# Designing a minibinder against sporulation protein YqfC

Target, YqfC from Eubacteriales: MLKDNLYVELMEDLHPNRPRVEILGDSRVIVENHCGIQEYDDSILRVRCRGCEVRILGADLELTALSMDELAVIGVISSVEYITTE

Starting binder: EEFVYALYKKLKEAASKFDGEDKKDLLRAFTGVYREVRNAKFSEEQENIIMTAAYQIAQNAVEEGKSAEEVRDRLVSLVEVFLKKKKKKEEEQ

Predicted structure:
Amino acid sequence: MLKDNLYVELMEDLHPNRPRVEILGDSRVIVENHCGIQEYDDSILRVRCRGCEVRILGADLELTALSMDELAVIGVISSVEYITTE
Amino acid sequence: EEFVYALYKKLKEAASKFDGEDKKDLLRAFTGVYREVRNAKFSEEQENIIMTAAYQIAQNAVEEGKSAEEVRDRLVSLVEVFLKKKKKKEEEQ
């Protein structure tokens, strides 16, 4: 069907590969559409994303969910930074 | 398990640009994480999180051109964080 190619292109536009970061108060961060963890310890979580790195700084950081494209971390959140990679 | 084995296969493919000894060292670091996770008797849910994180850290480090030793160090740090949290929760019970 000729519409199959248009439908695929439309669905790709509706599901962007850019990260979505949700900051819930000072204790929880959710990152969607990530490209994987680069580094994780109690004080830092570095997340590779399309076009940037999302860097979460804090204390007692705990990964509570992780898949290939979604993660959740809790703890005492100090900052969430976008480091642009050109 | 099948999930961890699938992650291992993906990492083996990603590490194809390493020579045989570095590739073996990288893969041993990954399987070493799995052994430690089993020994510490993490839940299946936690095991999947840890092994998924281990894969992502290793794959990204390979793409950054990091050494197998650096991958191992990052994976040791990952396991230590989870062990610390597990011990803390048990003490609070």

All structures and binding outcomes here are computed predictions, and none has been measured experimentally.

## Q56N/E63K/K89Y

In the starting binder, the first template, Gln56 on helix 3 lies against target Gly36, Ile37 and Leu66 and hydrogen-bonds to the backbone of Ile37 and Ser67. Binder Glu63 and Lys89 form salt bridges with target Arg48 and Glu62, respectively. Is predicted binding lower or higher after Q56N/E63K/K89Y?

Result: Lower, so the template stays. The shorter Asn56 no longer reaches target Leu66 or Ser67, and both salt bridges go, although binder Glu64 picks up Arg48. Any of these losses could contribute.

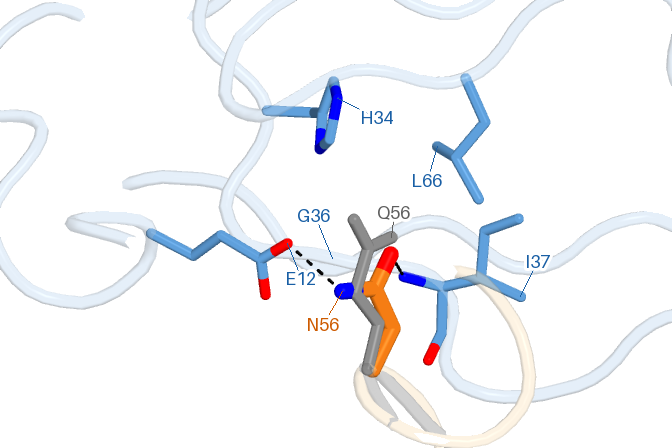
Q56N near target Gly36, Ile37 and Leu66, with the old side chain gray, the new one orange and target residues blue. Throughout, dashed lines are the polar contacts of just the one model drawn; the text follows the consensus of the predictions, so the two can differ.

## T52L/E63P

On binder helix 3, Thr52 rests against target Leu66 and Ser67, while Glu63 pairs with target Arg48. What's the verdict on T52L/E63P?

Result: Favourable: predicted binding improves, and this variant becomes the template. Leu52 keeps the same partners, and binder Ile49 now meets target Leu63, Ala65 and Leu66. Better hydrophobic packing may outweigh the salt bridge lost with Pro63, though neither substitution is tested alone.

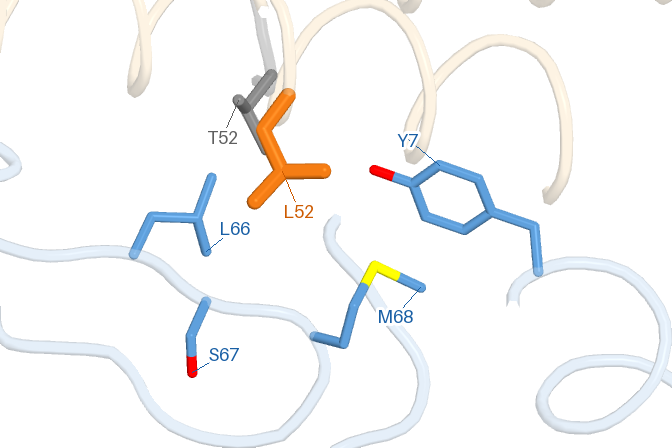
T52L beside target Leu66, Ser67 and Met68.

## S77W/L78V

On binder helix 4, Ser77 grazes target Tyr40 and Asp41, and Leu78 leans on Tyr40. What would you expect S77W/L78V to do to binding, if anything?

Result: Probably nothing; the prediction is about the same and the template stays. Trp77 reaches target Glu39, and Val78 retains Tyr40, suggesting that a smaller hydrophobic residue can serve there.

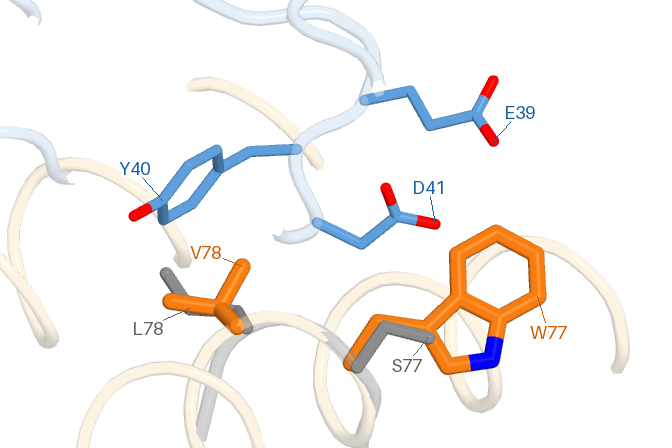
S77W/L78V with target Glu39, Tyr40 and Asp41.

## K10Y/Y55G

Neither Lys10 on helix 1 nor Tyr55 on helix 3 of the template touches the target consistently. Is predicted binding lower or higher after K10Y/Y55G?

Result: Lower, and both are discarded. Neither replacement makes a steady contact, and binder Asn60 loses its hydrogen bond to target Arg48. Flexible glycine may destabilize the binding helix.

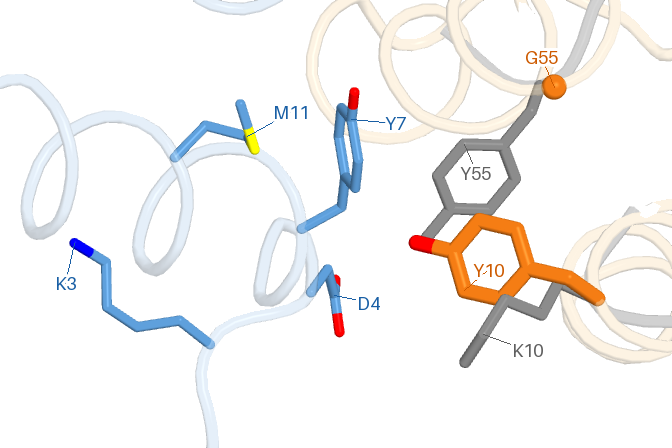
K10Y/Y55G with target Asp4, Tyr7 and Met11.

## K10L/R74A

Binder Lys10 has no steady partner. Arg74, on helix 4, hydrogen-bonds to the backbone of target Gln38 and touches Glu39, despite the target's positive Arg46 nearby. What's the verdict on K10L/R74A?

Result: Unfavourable, with weaker predicted binding; the template stays. Neither new residue engages the target, and binder Ile49 slips off target Ala65 and Leu66. Arginine's hydrogen bond may be worth more than its charge repulsion costs.

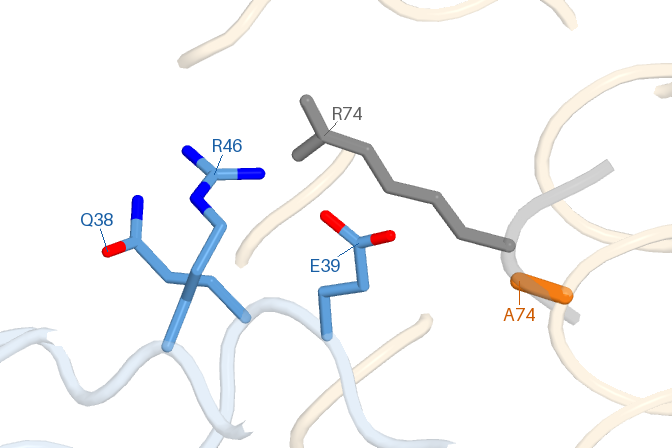
R74A near target Gln38, Glu39 and Arg46.

## I49V/Q56H

Binder Ile49 covers target Leu63, Ala65 and Leu66, while Gln56 bonds to the target backbone at Ile37 and Ser67. What would you expect I49V/Q56H to do?

Result: Probably weaken binding greatly, so the template stays. Val49 keeps its partners, but His56 loses the Ser67 bond, and binder Asn60 loses its bond to target Gly36. A rigid ring may be unable to reproduce glutamine's hydrogen-bond geometry.

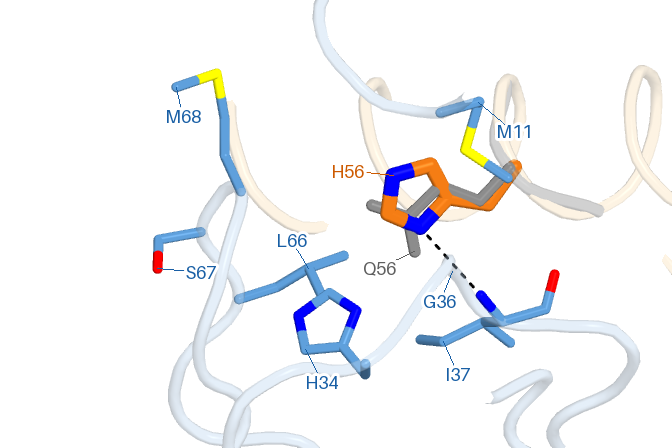
Q56H among target Gly36, Ile37, Leu66 and Ser67.

## E45M/Y55R/F82L

Binder Glu45 brushes target Thr64, Tyr55 has no steady contact, and Phe82 on helix 4 sits against target Tyr40. Is predicted binding lower or higher after E45M/Y55R/F82L?

Result: Much lower, and the template stays. The variant cannot be placed reliably on the target, so there are no contacts to explain the drop.

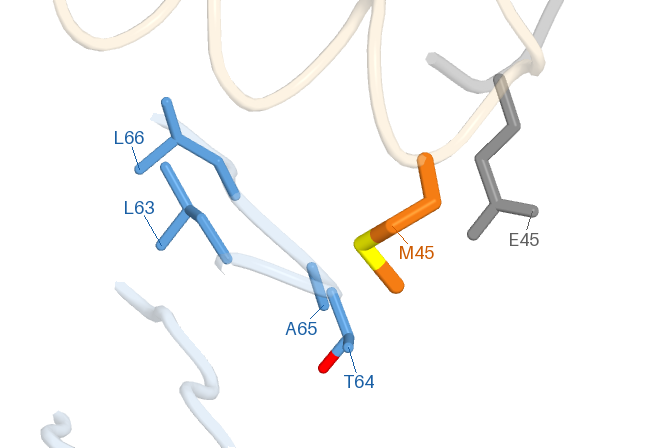
E45M, overlaid on the template's pose, near target Leu63, Thr64, Ala65 and Leu66.

## K17A/Q59R/P63I

Binder Lys17 on helix 1 and Gln59 on helix 3 lack steady contacts, and Pro63 only skims target Arg48. What's the verdict on K17A/Q59R/P63I?

Result: Favourable: predicted binding improves, making this the new template. The substituted residues' contacts don't explain it: Ala17 has none, Ile63 still skims Arg48, and Arg59 brings a like charge near it. Removing proline may steady helix 3. Elsewhere, binder Ile57 gains target Gln38, and Lys85 gains a salt bridge with target Asp42.

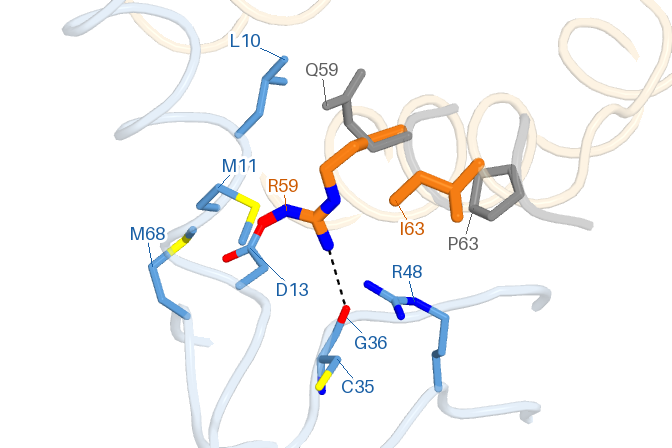
Q59R/P63I near target Cys35, Gly36 and Arg48.

## N39K/S77N/V81T

Binder Asn39 on helix 2 has no steady partner. On helix 4, Ser77 grazes target Tyr40, and Val81 rests on Tyr40 and Asp41. What would you expect N39K/S77N/V81T to do?

Result: Probably nothing; predicted binding is about level and the template stays. Lys39 and Asn77 add little contact. Thr81 keeps valine's partners and adds target Asp42, plausibly because its similar shape suits this partly polar patch.

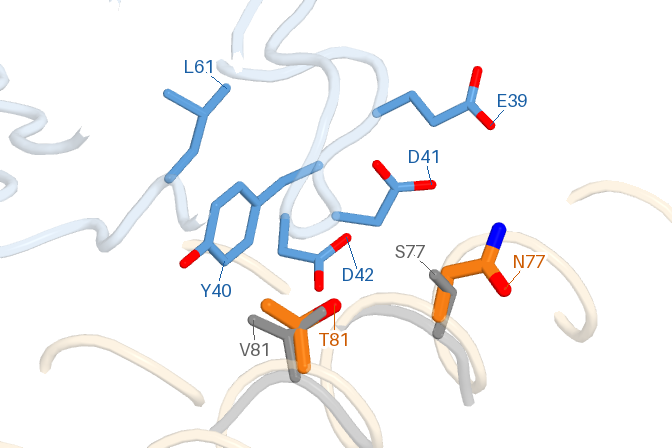
V81T/S77N with target Glu39, Tyr40, Asp41 and Asp42.

## K10L/I57L/R74I

Binder Ile57, on helix 3, nestles against target Ile37 and Gln38 and shares a backbone hydrogen bond with Ile37. Arg74 bonds to Gln38's backbone, and Lys10 has no steady contact. Is predicted binding lower or higher after K10L/I57L/R74I?

Result: Much lower; the template stays. Leu10 reaches target Tyr7 and Leu57 adds Glu39, but the hydrogen bonds from positions 57 and 74 vanish, as does Gln56's bond to target Ser67. The extra packing apparently cannot replace them.

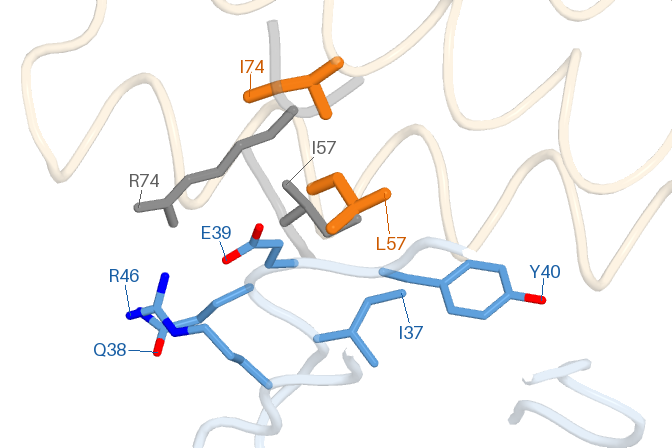
I57L/R74I beside target Ile37, Gln38, Glu39 and Arg46.

## R59S/K85D

Binder Arg59 lies near target Arg48. Lys85, on helix 4, pairs with target Asp42, bonds to the backbone of Asp60 and Leu61, and touches Glu62. What's the verdict on R59S/K85D?

Result: Unfavourable, with weaker predicted binding, and neither is kept. Ser59 makes no steady contact. Asp85 gives up lysine's bonds and puts a negative charge near target Glu62, a likely mismatch with this acidic patch.

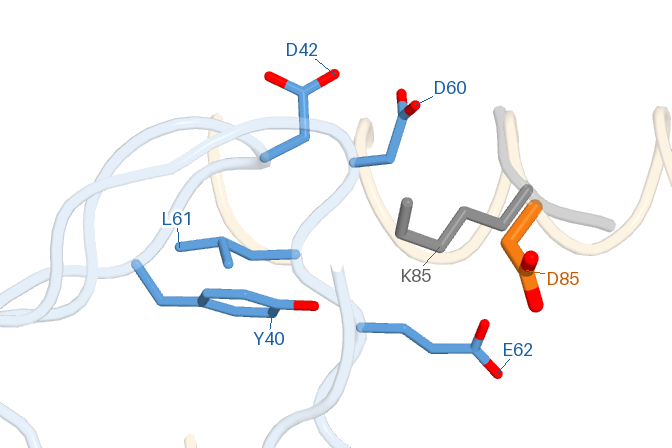
K85D near target Asp42, Asp60, Leu61 and Glu62.

## K10N/I63V

Binder Lys10 has no steady contact, and Ile63 just brushes target Arg48. What would you expect K10N/I63V to do?

Result: Probably weaken binding, so the template stays. Asn10 touches target Val8 and Val63 still brushes Arg48, leaving the decline unexplained by contacts. Both replacements favour helices less, which might matter.

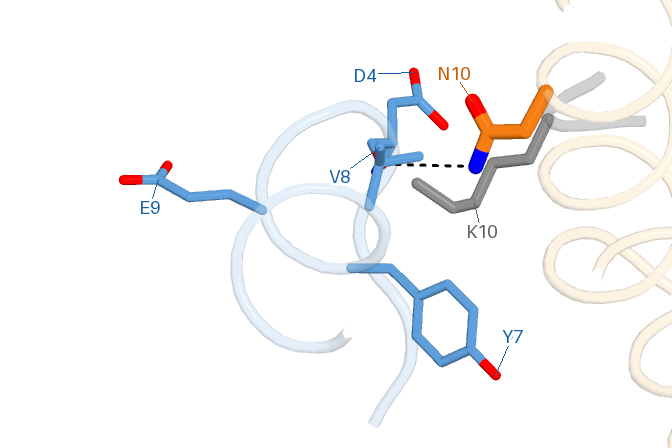
K10N near target Tyr7, Val8 and Glu9.

## L52M/K84E/K85I

Binder Leu52 lies against target Leu66 and Ser67. Lys84 and Lys85 both pair with target Asp42, and Lys85 also bonds to the nearby target backbone. Is predicted binding lower or higher after L52M/K84E/K85I?

Result: Lower; the template stays. Met52 trades target Ser67 for Met68, Glu84 loses contact, and Ile85 keeps only target Glu62. Binder Lys88 finds target Asp60, but this probably cannot make up for the missing lysines.

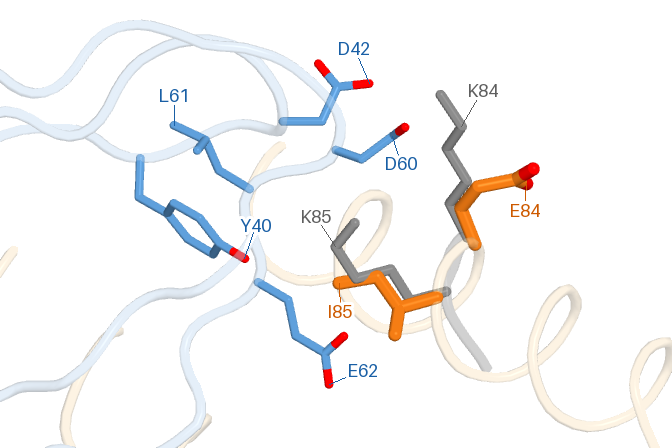
K85I/K84E with target Asp42, Asp60, Leu61 and Glu62.

## L52F/I57E

Binder Leu52 contacts target Leu66 and Ser67, while Ile57 holds target Ile37 and Gln38. What's the verdict on L52F/I57E?

Result: Very unfavourable, with much weaker predicted binding; both are discarded. Phe52 adds target Met68 and Glu57 pairs with target Arg48, but the binder shifts, and positions 56 and 57 lose their bonds to the target backbone. Added bulk, added charge or both may pull helix 3 out of place.

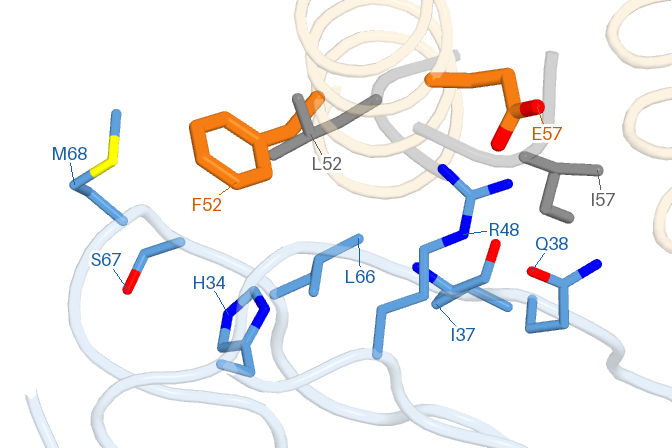
L52F/I57E with target Ile37, Arg48, Leu66 and Met68.

## R59H/E64D

Binder Arg59 sits near target Arg48, and Glu64 on helix 3 hydrogen-bonds to target Gln38. What would you expect R59H/E64D to do?

Result: Probably nothing; the prediction hardly moves and the template stays. His59 has no steady contact, while Asp64 keeps Gln38 and pairs with Arg48. Better charge matching here seems to bring no net gain.

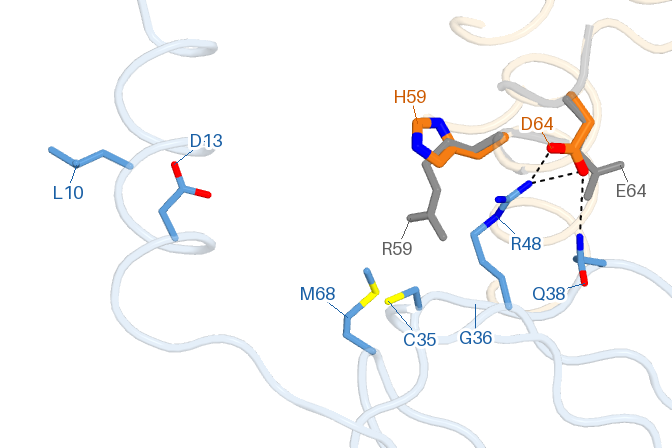
E64D/R59H near target Gln38 and Arg48.

## E13D/Q56H

Binder Glu13, on helix 1, has no steady partner. Gln56 touches target Gly36 and Leu66 and bonds to the backbone of Ile37 and Ser67. Is predicted binding lower or higher after E13D/Q56H?

Result: Much lower; the template stays. Asp13 makes no steady contact, and His56 remains against the target but forms neither hydrogen bond. Both His56 variants fare badly, which points to this substitution as the likely cause.

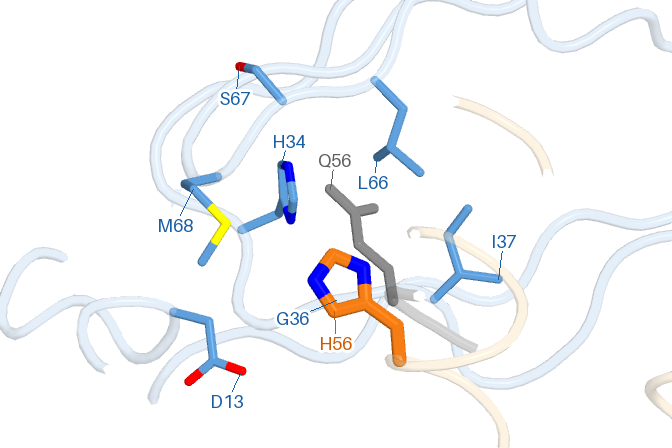
Q56H with target Gly36, Ile37, Leu66 and Ser67.

## I57P/N60I

Binder Ile57 shares a backbone bond with target Ile37. Asn60, a helical turn along, bonds to the target backbone at Gly36 and Ile37, and to Arg48. What's the verdict on I57P/N60I?

Result: Very unfavourable, with much weaker predicted binding; the template stays. Pro57 and Ile60 still touch target Gln38, but the hydrogen bonds at both positions disappear. Proline lacks a backbone NH and isoleucine a polar side chain, which probably dismantles the network.

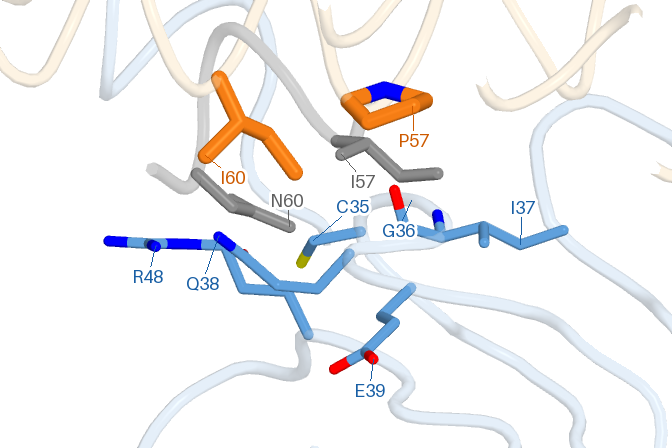
N60I/I57P beside target Gly36, Ile37, Gln38 and Arg48.

## The final design and what YqfC wants

The best design carries T52L, then K17A/Q59R/P63I, with isoleucine ultimately replacing the original Glu63. It is predicted to bind far better than the start, with a confidently modelled interface.

Final binder: EEFVYALYKKLKEAASAFDGEDKKDLLRAFTGVYREVRNAKFSEEQENIIMLAAYQIARNAVIEGKSAEEVRDRLVSLVEVFLKKKKKKEEEQ

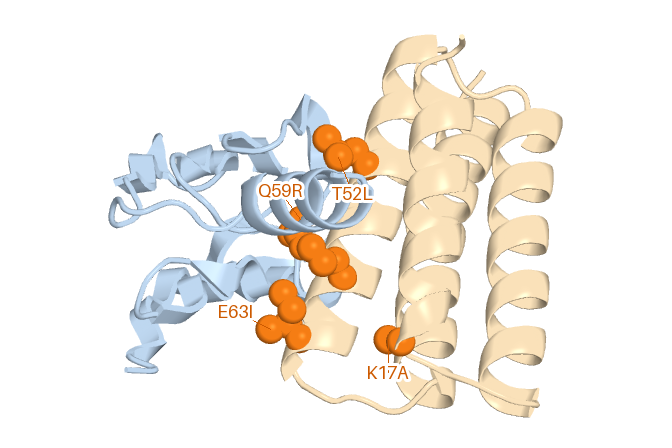
The final complex, with the target pale blue, the binder pale orange and side chains that differ from the start as orange spheres.

Because substitutions come in groups, the preferences at individual positions are inferences. Above all, the predictions favour a binder helix 3 that hydrogen-bonds to the target backbone at Gly36, Ile37 and Ser67. This calls for amide side chains at binder Gln56 and Asn60, with the branched, hydrophobic Ile57 between them. Alongside, aliphatic Ile49 and Leu52 suit the target's hydrophobic patch around Leu66.

On binder helix 4, they favour hydrophobic Leu78, Val81 and Phe82 around target Tyr40, and Arg74 reaching the backbone of target Gln38. Positive Lys84, Lys85 and Lys89 complement target Asp42 and Glu62. Binder positions 59, 64, 77, 78 and 81 appear to allow some variation.

The predictions argue against histidine or a shorter amide at binder position 56, replacing Ile57 or Arg74, and acidic or hydrophobic residues at 84 and 85. A salt bridge to target Arg48 appears optional, and neither it nor extra packing is worth losing the hydrogen bonds to the target backbone.